Student: A serine stands out in this site, the one on which acyl carrier proteins bear their phosphopantetheine arm. Our target is the acyl carrier protein of Falseniella ignava, and the binder is an antibody Fv.

Target sequence: MNENSETYTVVRDMIVERFGVEEEKVAPSMTFDDLGADSLDVVELVMDIEDRFDIQFDDDRIGELNNIADAIDYIEELKGA

Starting design: VH: EVHLVESGGALVKPGGSLKLSCAASGFFPKTLAMSWVRQTPDKRLEWVATISFDGSETYYPDSVKGQFTISRDNAKNTLYLQMSSLKSEDTAMYYCSIMASKVLLYWGQGTSVTVSS VL: DVLMTQTPLSLPVSLGDQASISCKSSQSLVDDKGINRLEWYLQKPGQSPKLLVYKASNRFSGVPDRFSGSGSGTDFTLKISRVEAEDLGTYYCFQSYTDPLAFGGGTKLEIK

Here is the predicted structure of the unmutated complex.
């Protein structure tokens, strides 16, 4: 996962907006639990990401994502497809 | 997109049993809790059961506890409601719903249960 | 158990009017994280309910911005700034704070 990528920057800004966290405290290793995100927060974030990047997350793969870095890697995989 | 289709509703006599099914497809039936909600003829909505994403926890209001059993089969993306000892007050449209953090995000179109002599 | 009381039971409007629907709970719906656990659903005629607002004031994806939820604790309001024909139906509040989860009795929004 490239921390300086355009994808990371977009997702970080979404997280800042949705959860009200400070930009500099968002890190690729953060879990959704670290953000205080409940299941609804995660669903809404996924929907925002799908719309923003014009992609569709696979139901089975979302359960395998543990942190922001995993999400970024998956988004990049879907963009390259 | 999420798609929920309930089935199994029927006319049954008081004291009877019935098993409802809900086929789920699209966004995340395996990672979210699921619920049954019923709507009685007077249009009141009543939550009747919730099951956790992995099936390990179930929740019921006292009005149906011991009478209804919620279960799920994640391999088939299917939710079930086993109803027993049915009474006239159980007459309702039964909706399946996908639940996140106790919020009912998506609802099916419902299946009708009528309990009548 | 938490009792949910909606008013009015019926709300006749003309298209383009502002509409306001009240929901009151018998106890506070604020959770240990300070979040108001109150939702609004719309059931259009012949359809199942659909989520409009969650956590008192957050519009669910795809819900028009003419819908706004507000309030806290025990007193909550749903406002529709300019009623359109597609907004007609029955509105339900729902407390997602504590079991048994519970709906209000509904408010029917209908044409005068």

How do they meet?

Tutor: Every structure and change in binding here is predicted, not measured. Binder residues are marked HC or LC for heavy or light chain, numbered sequentially along each; unmarked residues are the target's. CDR-H3 covers S39, L40 and V43, while CDR-H1 reaches V46, D59, D60 and I62. The light chain faces the acidic D38, D41 and E44.

Student: Can HC K30F be regarded as beneficial for engaging the target?

Tutor: No, it is predicted to be detrimental. The lysine forms a salt bridge with D60, which an uncharged ring cannot replace. That is a plausible cause, though the phenylalanine's placement is uncertain.

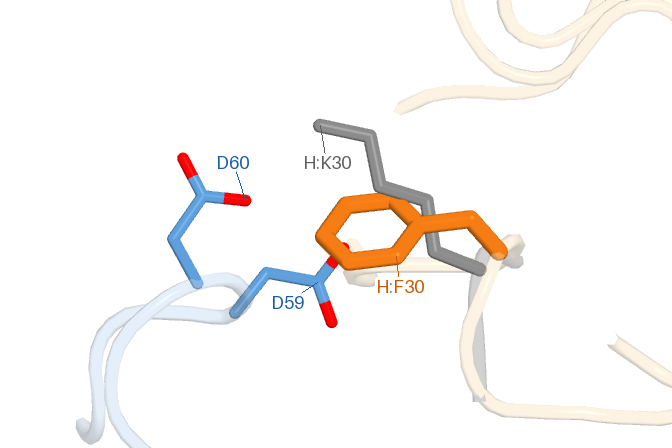
HC K30F overlaid on the earlier pose near D59 and D60, with the old side chain gray, the new one orange and target residues blue. In every panel, a dashed line is a polar contact in that particular model; the text follows the consensus of the predictions, so the two can differ.

Student: Does LC F60S make this a weaker binder?

Tutor: No, a far stronger one in the prediction, and it becomes the incumbent, the design that further mutations build on. In CDR-L2, a ring resting against E44 gives way to a hydroxyl that hydrogen-bonds to it, probably a better partner for a carboxylate. LC Y54 gains a hydrogen bond to R18, the LC S61 backbone gains one to E44, and HC Y106 meets M47, although some heavy-chain contacts with S39 and V43 go.

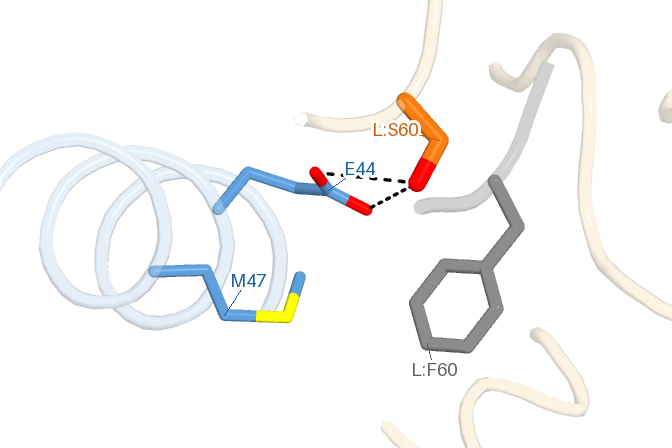
LC F60S beside target E44 and M47.

Student: Does HC F27L/M99E reduce binding?

Tutor: No, it increases predicted binding, and both mutations are kept. The incumbent's phenylalanine in CDR-H1 only grazes D59, whereas leucine settles against F57 and D59, and neighboring HC F28 gains V43 and V46. HC position 99, in CDR-H3, has no lasting target contact either way. Better hydrophobic fit may explain the gain, but neither mutation can be credited alone.

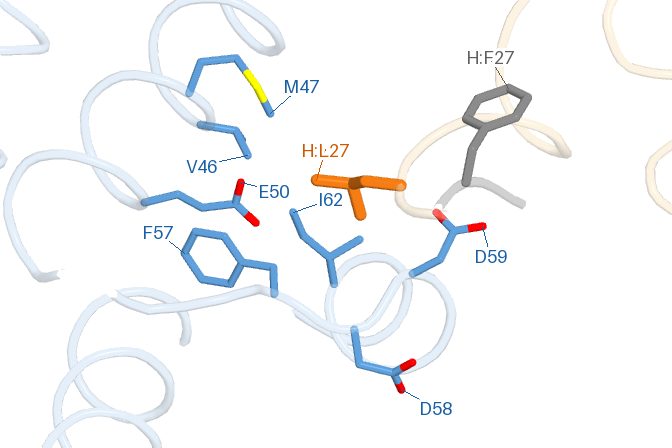
HC F27L with target residues including F57, D59 and I62.

Student: Is it true that the reversion LC S60F would now leave binding unaffected?

Tutor: No, computed binding drops sharply. The ring lies against E44 and M47, but the serine's hydrogen bond disappears, along with the bonds from LC Y54 and LC R59 to R18 and the HC Y106 contact with M47. Despite some gains in CDR-H1, bulk here seems to cost the surrounding network.

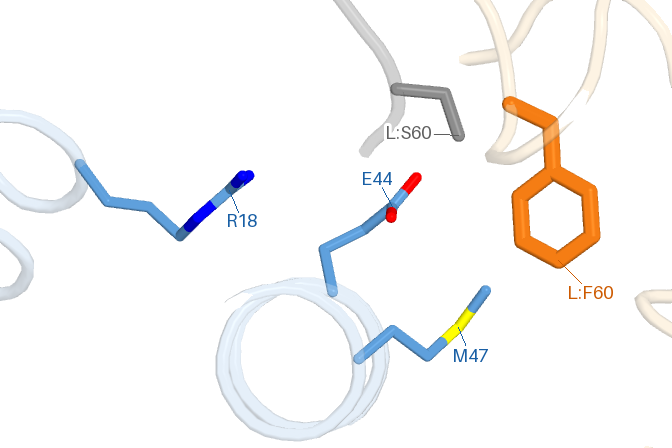
LC S60F near target R18, E44 and M47.

Student: Can HC T31W/L105V be considered beneficial?

Tutor: Yes, it is predicted to help, and this design becomes the incumbent. Threonine hardly reaches D59, while tryptophan lies against D59 and G63 and hydrogen-bonds to the D59 backbone. HC K30 also regains its bridge to D60. In CDR-H3, the shorter valine largely gives up leucine's packing on L40 and V43. The contacts point toward the tryptophan, though the pairing leaves that unproven.

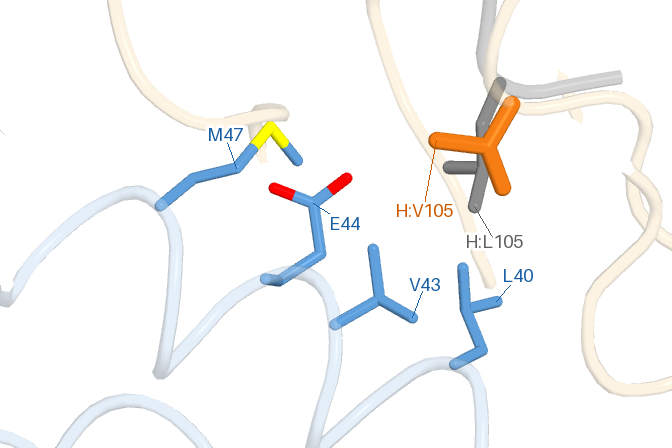
HC L105V facing target L40, V43, E44 and M47.

Student: Does LC S61E weaken the binder?

Tutor: Yes, it is modelled as much weaker. This CDR-L2 serine hydrogen-bonds to D48. Glutamate keeps the backbone bond to E44 and the contact with M47, but brings negative charge close to D48 and D51, so repulsion is the likely problem. The LC R59 backbone also loses R18.

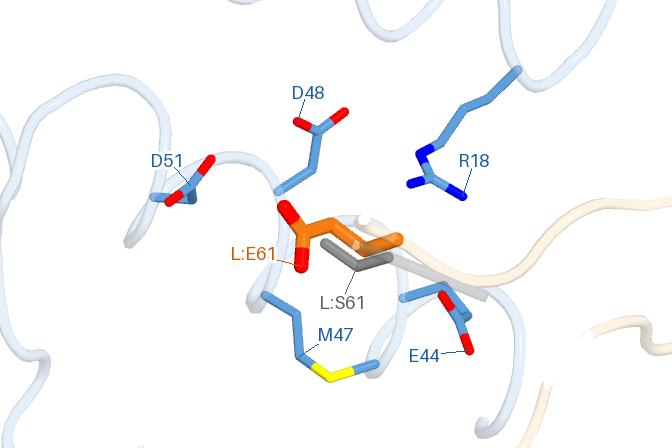
LC S61E among target E44, M47, D48 and D51.

Student: Does HC L27F/K30S reduce binding?

Tutor: Yes, it reduces predicted binding. Phenylalanine keeps leucine's partners and adds V46, but HC F28 loses V43 and V46. Serine hydrogen-bonds to D59 and gives up the D60 salt bridge, while HC W31 trades G63 for S39 and V42. Either mutation could be responsible.

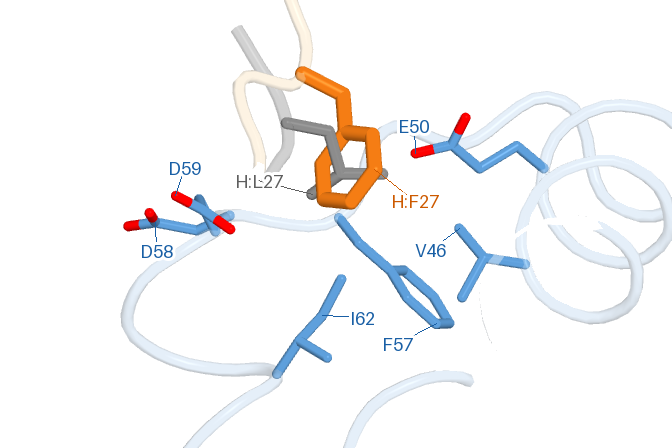
HC L27F near target V46, F57, D59 and I62.

Student: Would HC F28I/P29V leave binding unaffected?

Tutor: No, binding is expected to fall steeply. Isoleucine keeps V43 and the backbone bond to D59 but exchanges V46 for I62. Valine adds a backbone bond to D59, which proline only brushes. With gains elsewhere too, including HC L27 reaching V46, the contacts do not readily explain so large a loss.

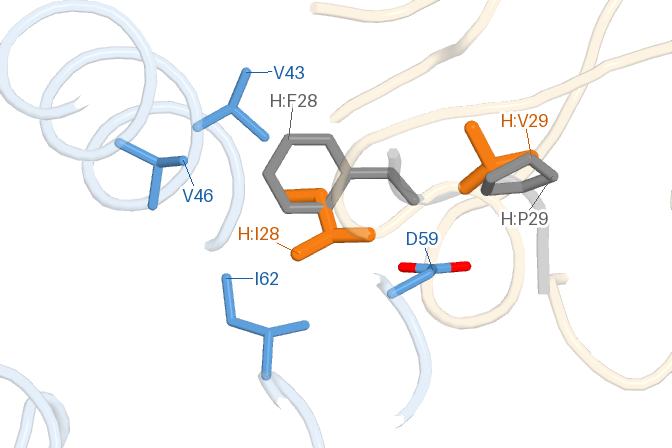
HC F28I/P29V with target V43, V46, D59 and I62.

Student: Can HC W31I with LC S60F be regarded as beneficial?

Tutor: No, the pair is predicted to be highly detrimental. Isoleucine only skims I62 and G63 and loses tryptophan's hydrogen bond to D59. Phenylalanine again removes the serine's bond to E44. LC Y54 picks one up there, but LC R59 and LC S61 lose their bonds to R18 and D48, respectively. Since LC S60F fares badly alone, the isoleucine's share is unclear.

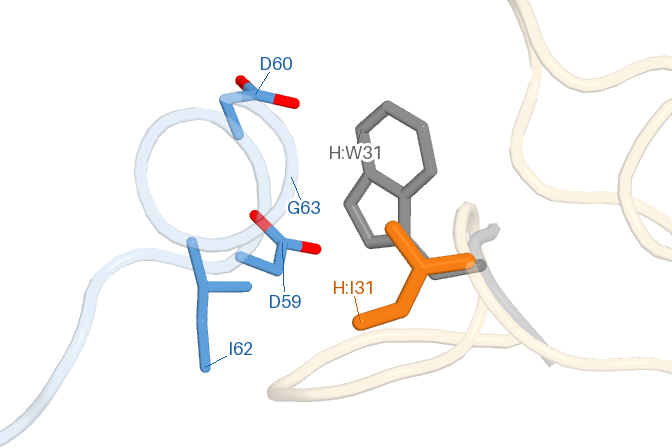
HC W31I beside target D59, D60, I62 and G63.

Student: Does HC F28L make a weaker binder?

Tutor: Yes, far weaker by prediction. Leucine retains V43 and the backbone bond to D59 but no longer reaches V46, and HC K30 slips off D59. As a single mutation, this suggests that hydrophobicity is not enough here: the ring's ability to span both valines seems to matter.

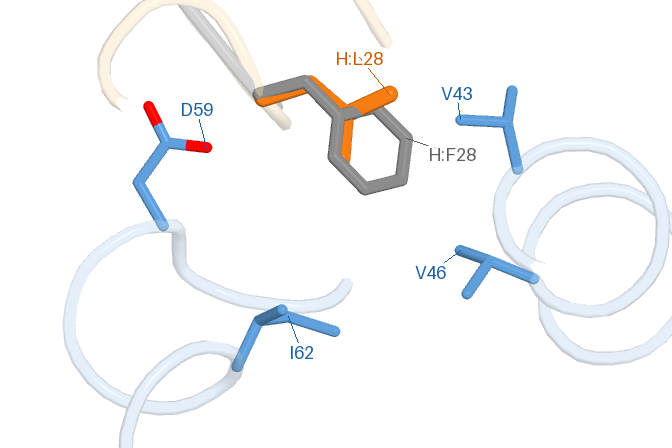
HC F28L facing target V43, V46, D59 and I62.

Student: Does HC F28W with LC Y54L reduce binding?

Tutor: Yes, computed binding is greatly reduced. Tryptophan still covers both valines, but the backbone bond to D59 goes. In the light-chain framework, leucine keeps tyrosine's packing against L40 and E44 yet has no hydroxyl for R18. Each position loses a hydrogen bond, and their effects cannot be separated.

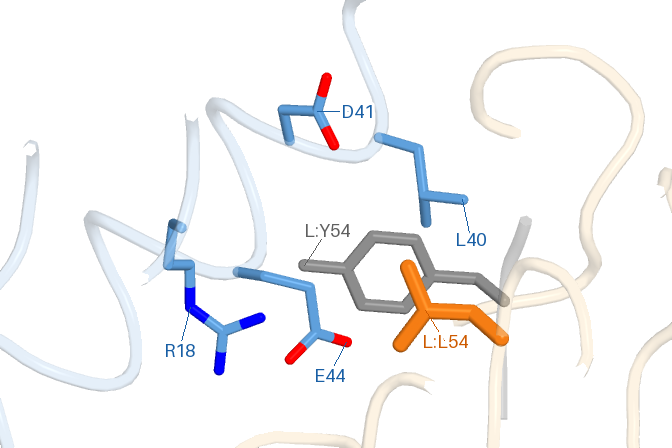
LC Y54L near target R18, L40, D41 and E44.

Student: Is it true that HC Y106E with LC Y54N would leave binding unaffected?

Tutor: No, predicted binding drops a long way. The CDR-H3 tyrosine rests on M47, which glutamate scarcely meets. Asparagine keeps L40 but loses E44 and R18, and the LC R59 bond to R18 goes too. Smaller polar side chains probably cannot cover the surface these rings do.

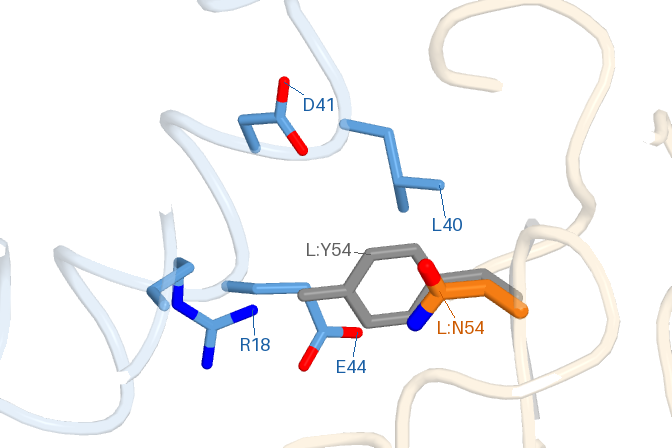
LC Y54N with target R18, L40, D41 and E44.

Student: Is HC L27R with LC Y54N beneficial for engagement?

Tutor: No, it is modelled as strongly detrimental. Arginine keeps F57, reaches Q56 and forms a salt bridge with E50, but leaves D59 and I62, while HC F28 loses V43. Asparagine again lacks the R18 and E44 contacts. The new charge pair apparently cannot offset these losses.

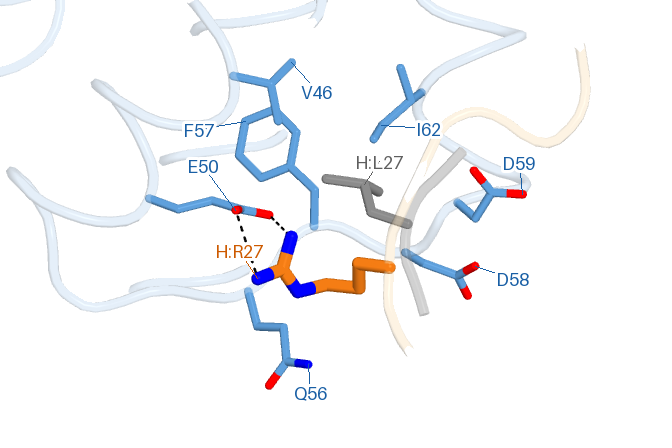
HC L27R among target E50, Q56, F57, D59 and I62.

Student: Does HC K30R weaken the binder?

Tutor: Yes, it is predicted to be weaker. Lysine lies along D59 and bridges to D60, whereas arginine makes only glancing contact with either. The charge is the same, so the shape of the side chain probably matters too.

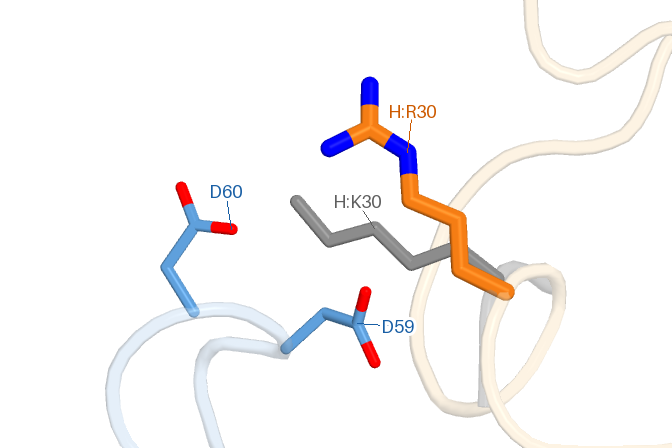
HC K30R beside target D59 and D60.

Student: Does HC V105I reduce binding?

Tutor: No, predicted binding holds about level, and the incumbent stays. Isoleucine restores packing against L40 and V43, which valine only grazes. Extra contact here seems to add little, perhaps because other binder residues already cover both.

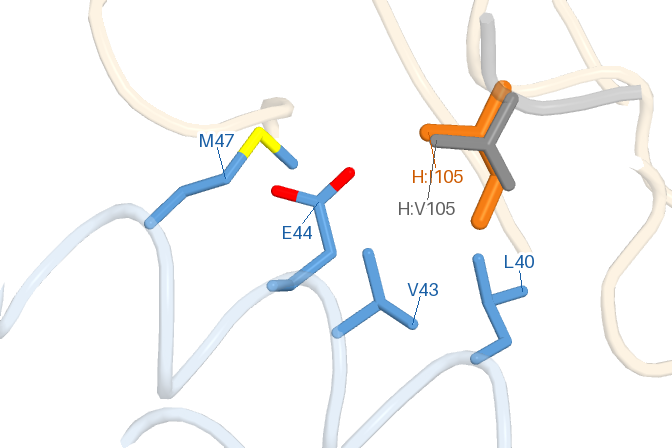
HC V105I facing target L40, V43, E44 and M47.

Student: Would HC F28L/L32N leave binding unaffected?

Tutor: No, a large drop is predicted. At HC position 28, leucine keeps V43 but loses V46 and the backbone bond to D59. HC position 32 stays on the fringe of S39 and V43 with either side chain. HC K30 also loses D59, and HC A100 loses S39. Given how it fares alone, HC F28L could account for the drop.

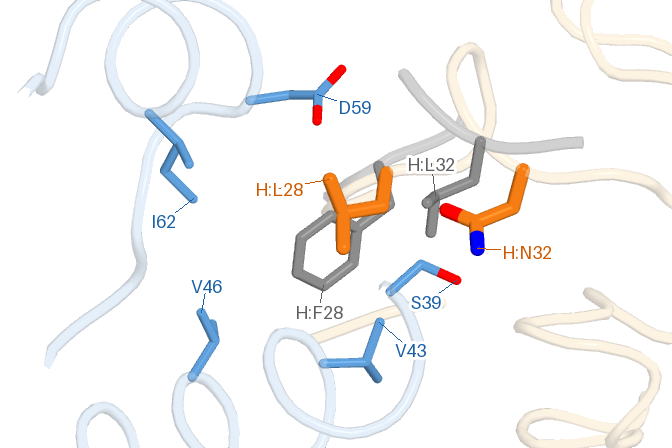
HC F28L/L32N near target S39, V43, V46 and D59.

Student: Which design comes out best overall?

Tutor: The one carrying HC F27L/T31W/M99E/L105V and LC F60S. It is predicted to bind far better than the start, and its interface is modelled with confidence.

Final design: VH: EVHLVESGGALVKPGGSLKLSCAASGLFPKWLAMSWVRQTPDKRLEWVATISFDGSETYYPDSVKGQFTISRDNAKNTLYLQMSSLKSEDTAMYYCSIEASKVLVYWGQGTSVTVSS VL: DVLMTQTPLSLPVSLGDQASISCKSSQSLVDDKGINRLEWYLQKPGQSPKLLVYKASNRSSGVPDRFSGSGSGTDFTLKISRVEAEDLGTYYCFQSYTDPLAFGGGTKLEIK

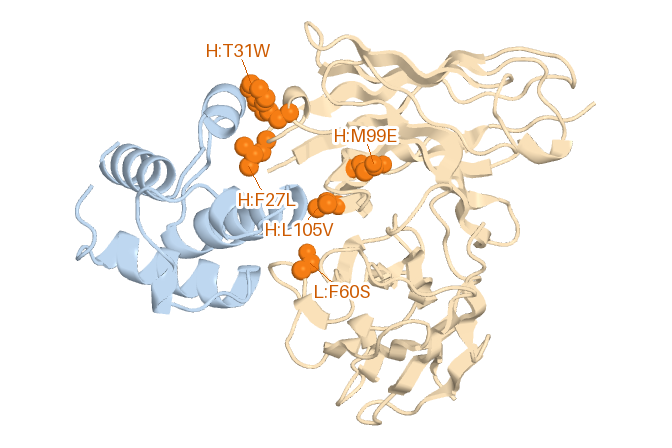
The final complex, with the target pale blue, the binder pale orange and side chains that differ from the start as orange spheres.

Student: What does this target want from a binder?

Tutor: The predictions favor fitted hydrophobic packing with polar partners for the surrounding acids. The clearest preferences are phenylalanine at HC 28 across V43 and V46, lysine at HC 30 for D60, and small hydrogen-bonding serines at LC 60 and LC 61 for E44 and D48.

Paired mutations give less direct support for leucine at HC 27 against F57, tryptophan at HC 31 over D59 and G63, and tyrosines at HC 106 on M47 and at LC 54 reaching R18. Valine and isoleucine do about equally well at HC 105. HC A100, HC S101 and HC V103 cover S39 and L40, while LC R37 and LC K55 pair with the D38 and D41 patch, though no mutation tests these.

The predictions disfavor a bulky ring at LC 60, negative charge beside D48 and D51, and a smaller aliphatic side chain at HC 28. They also caution against assuming that a conservative swap is harmless, or that added contacts make a better design.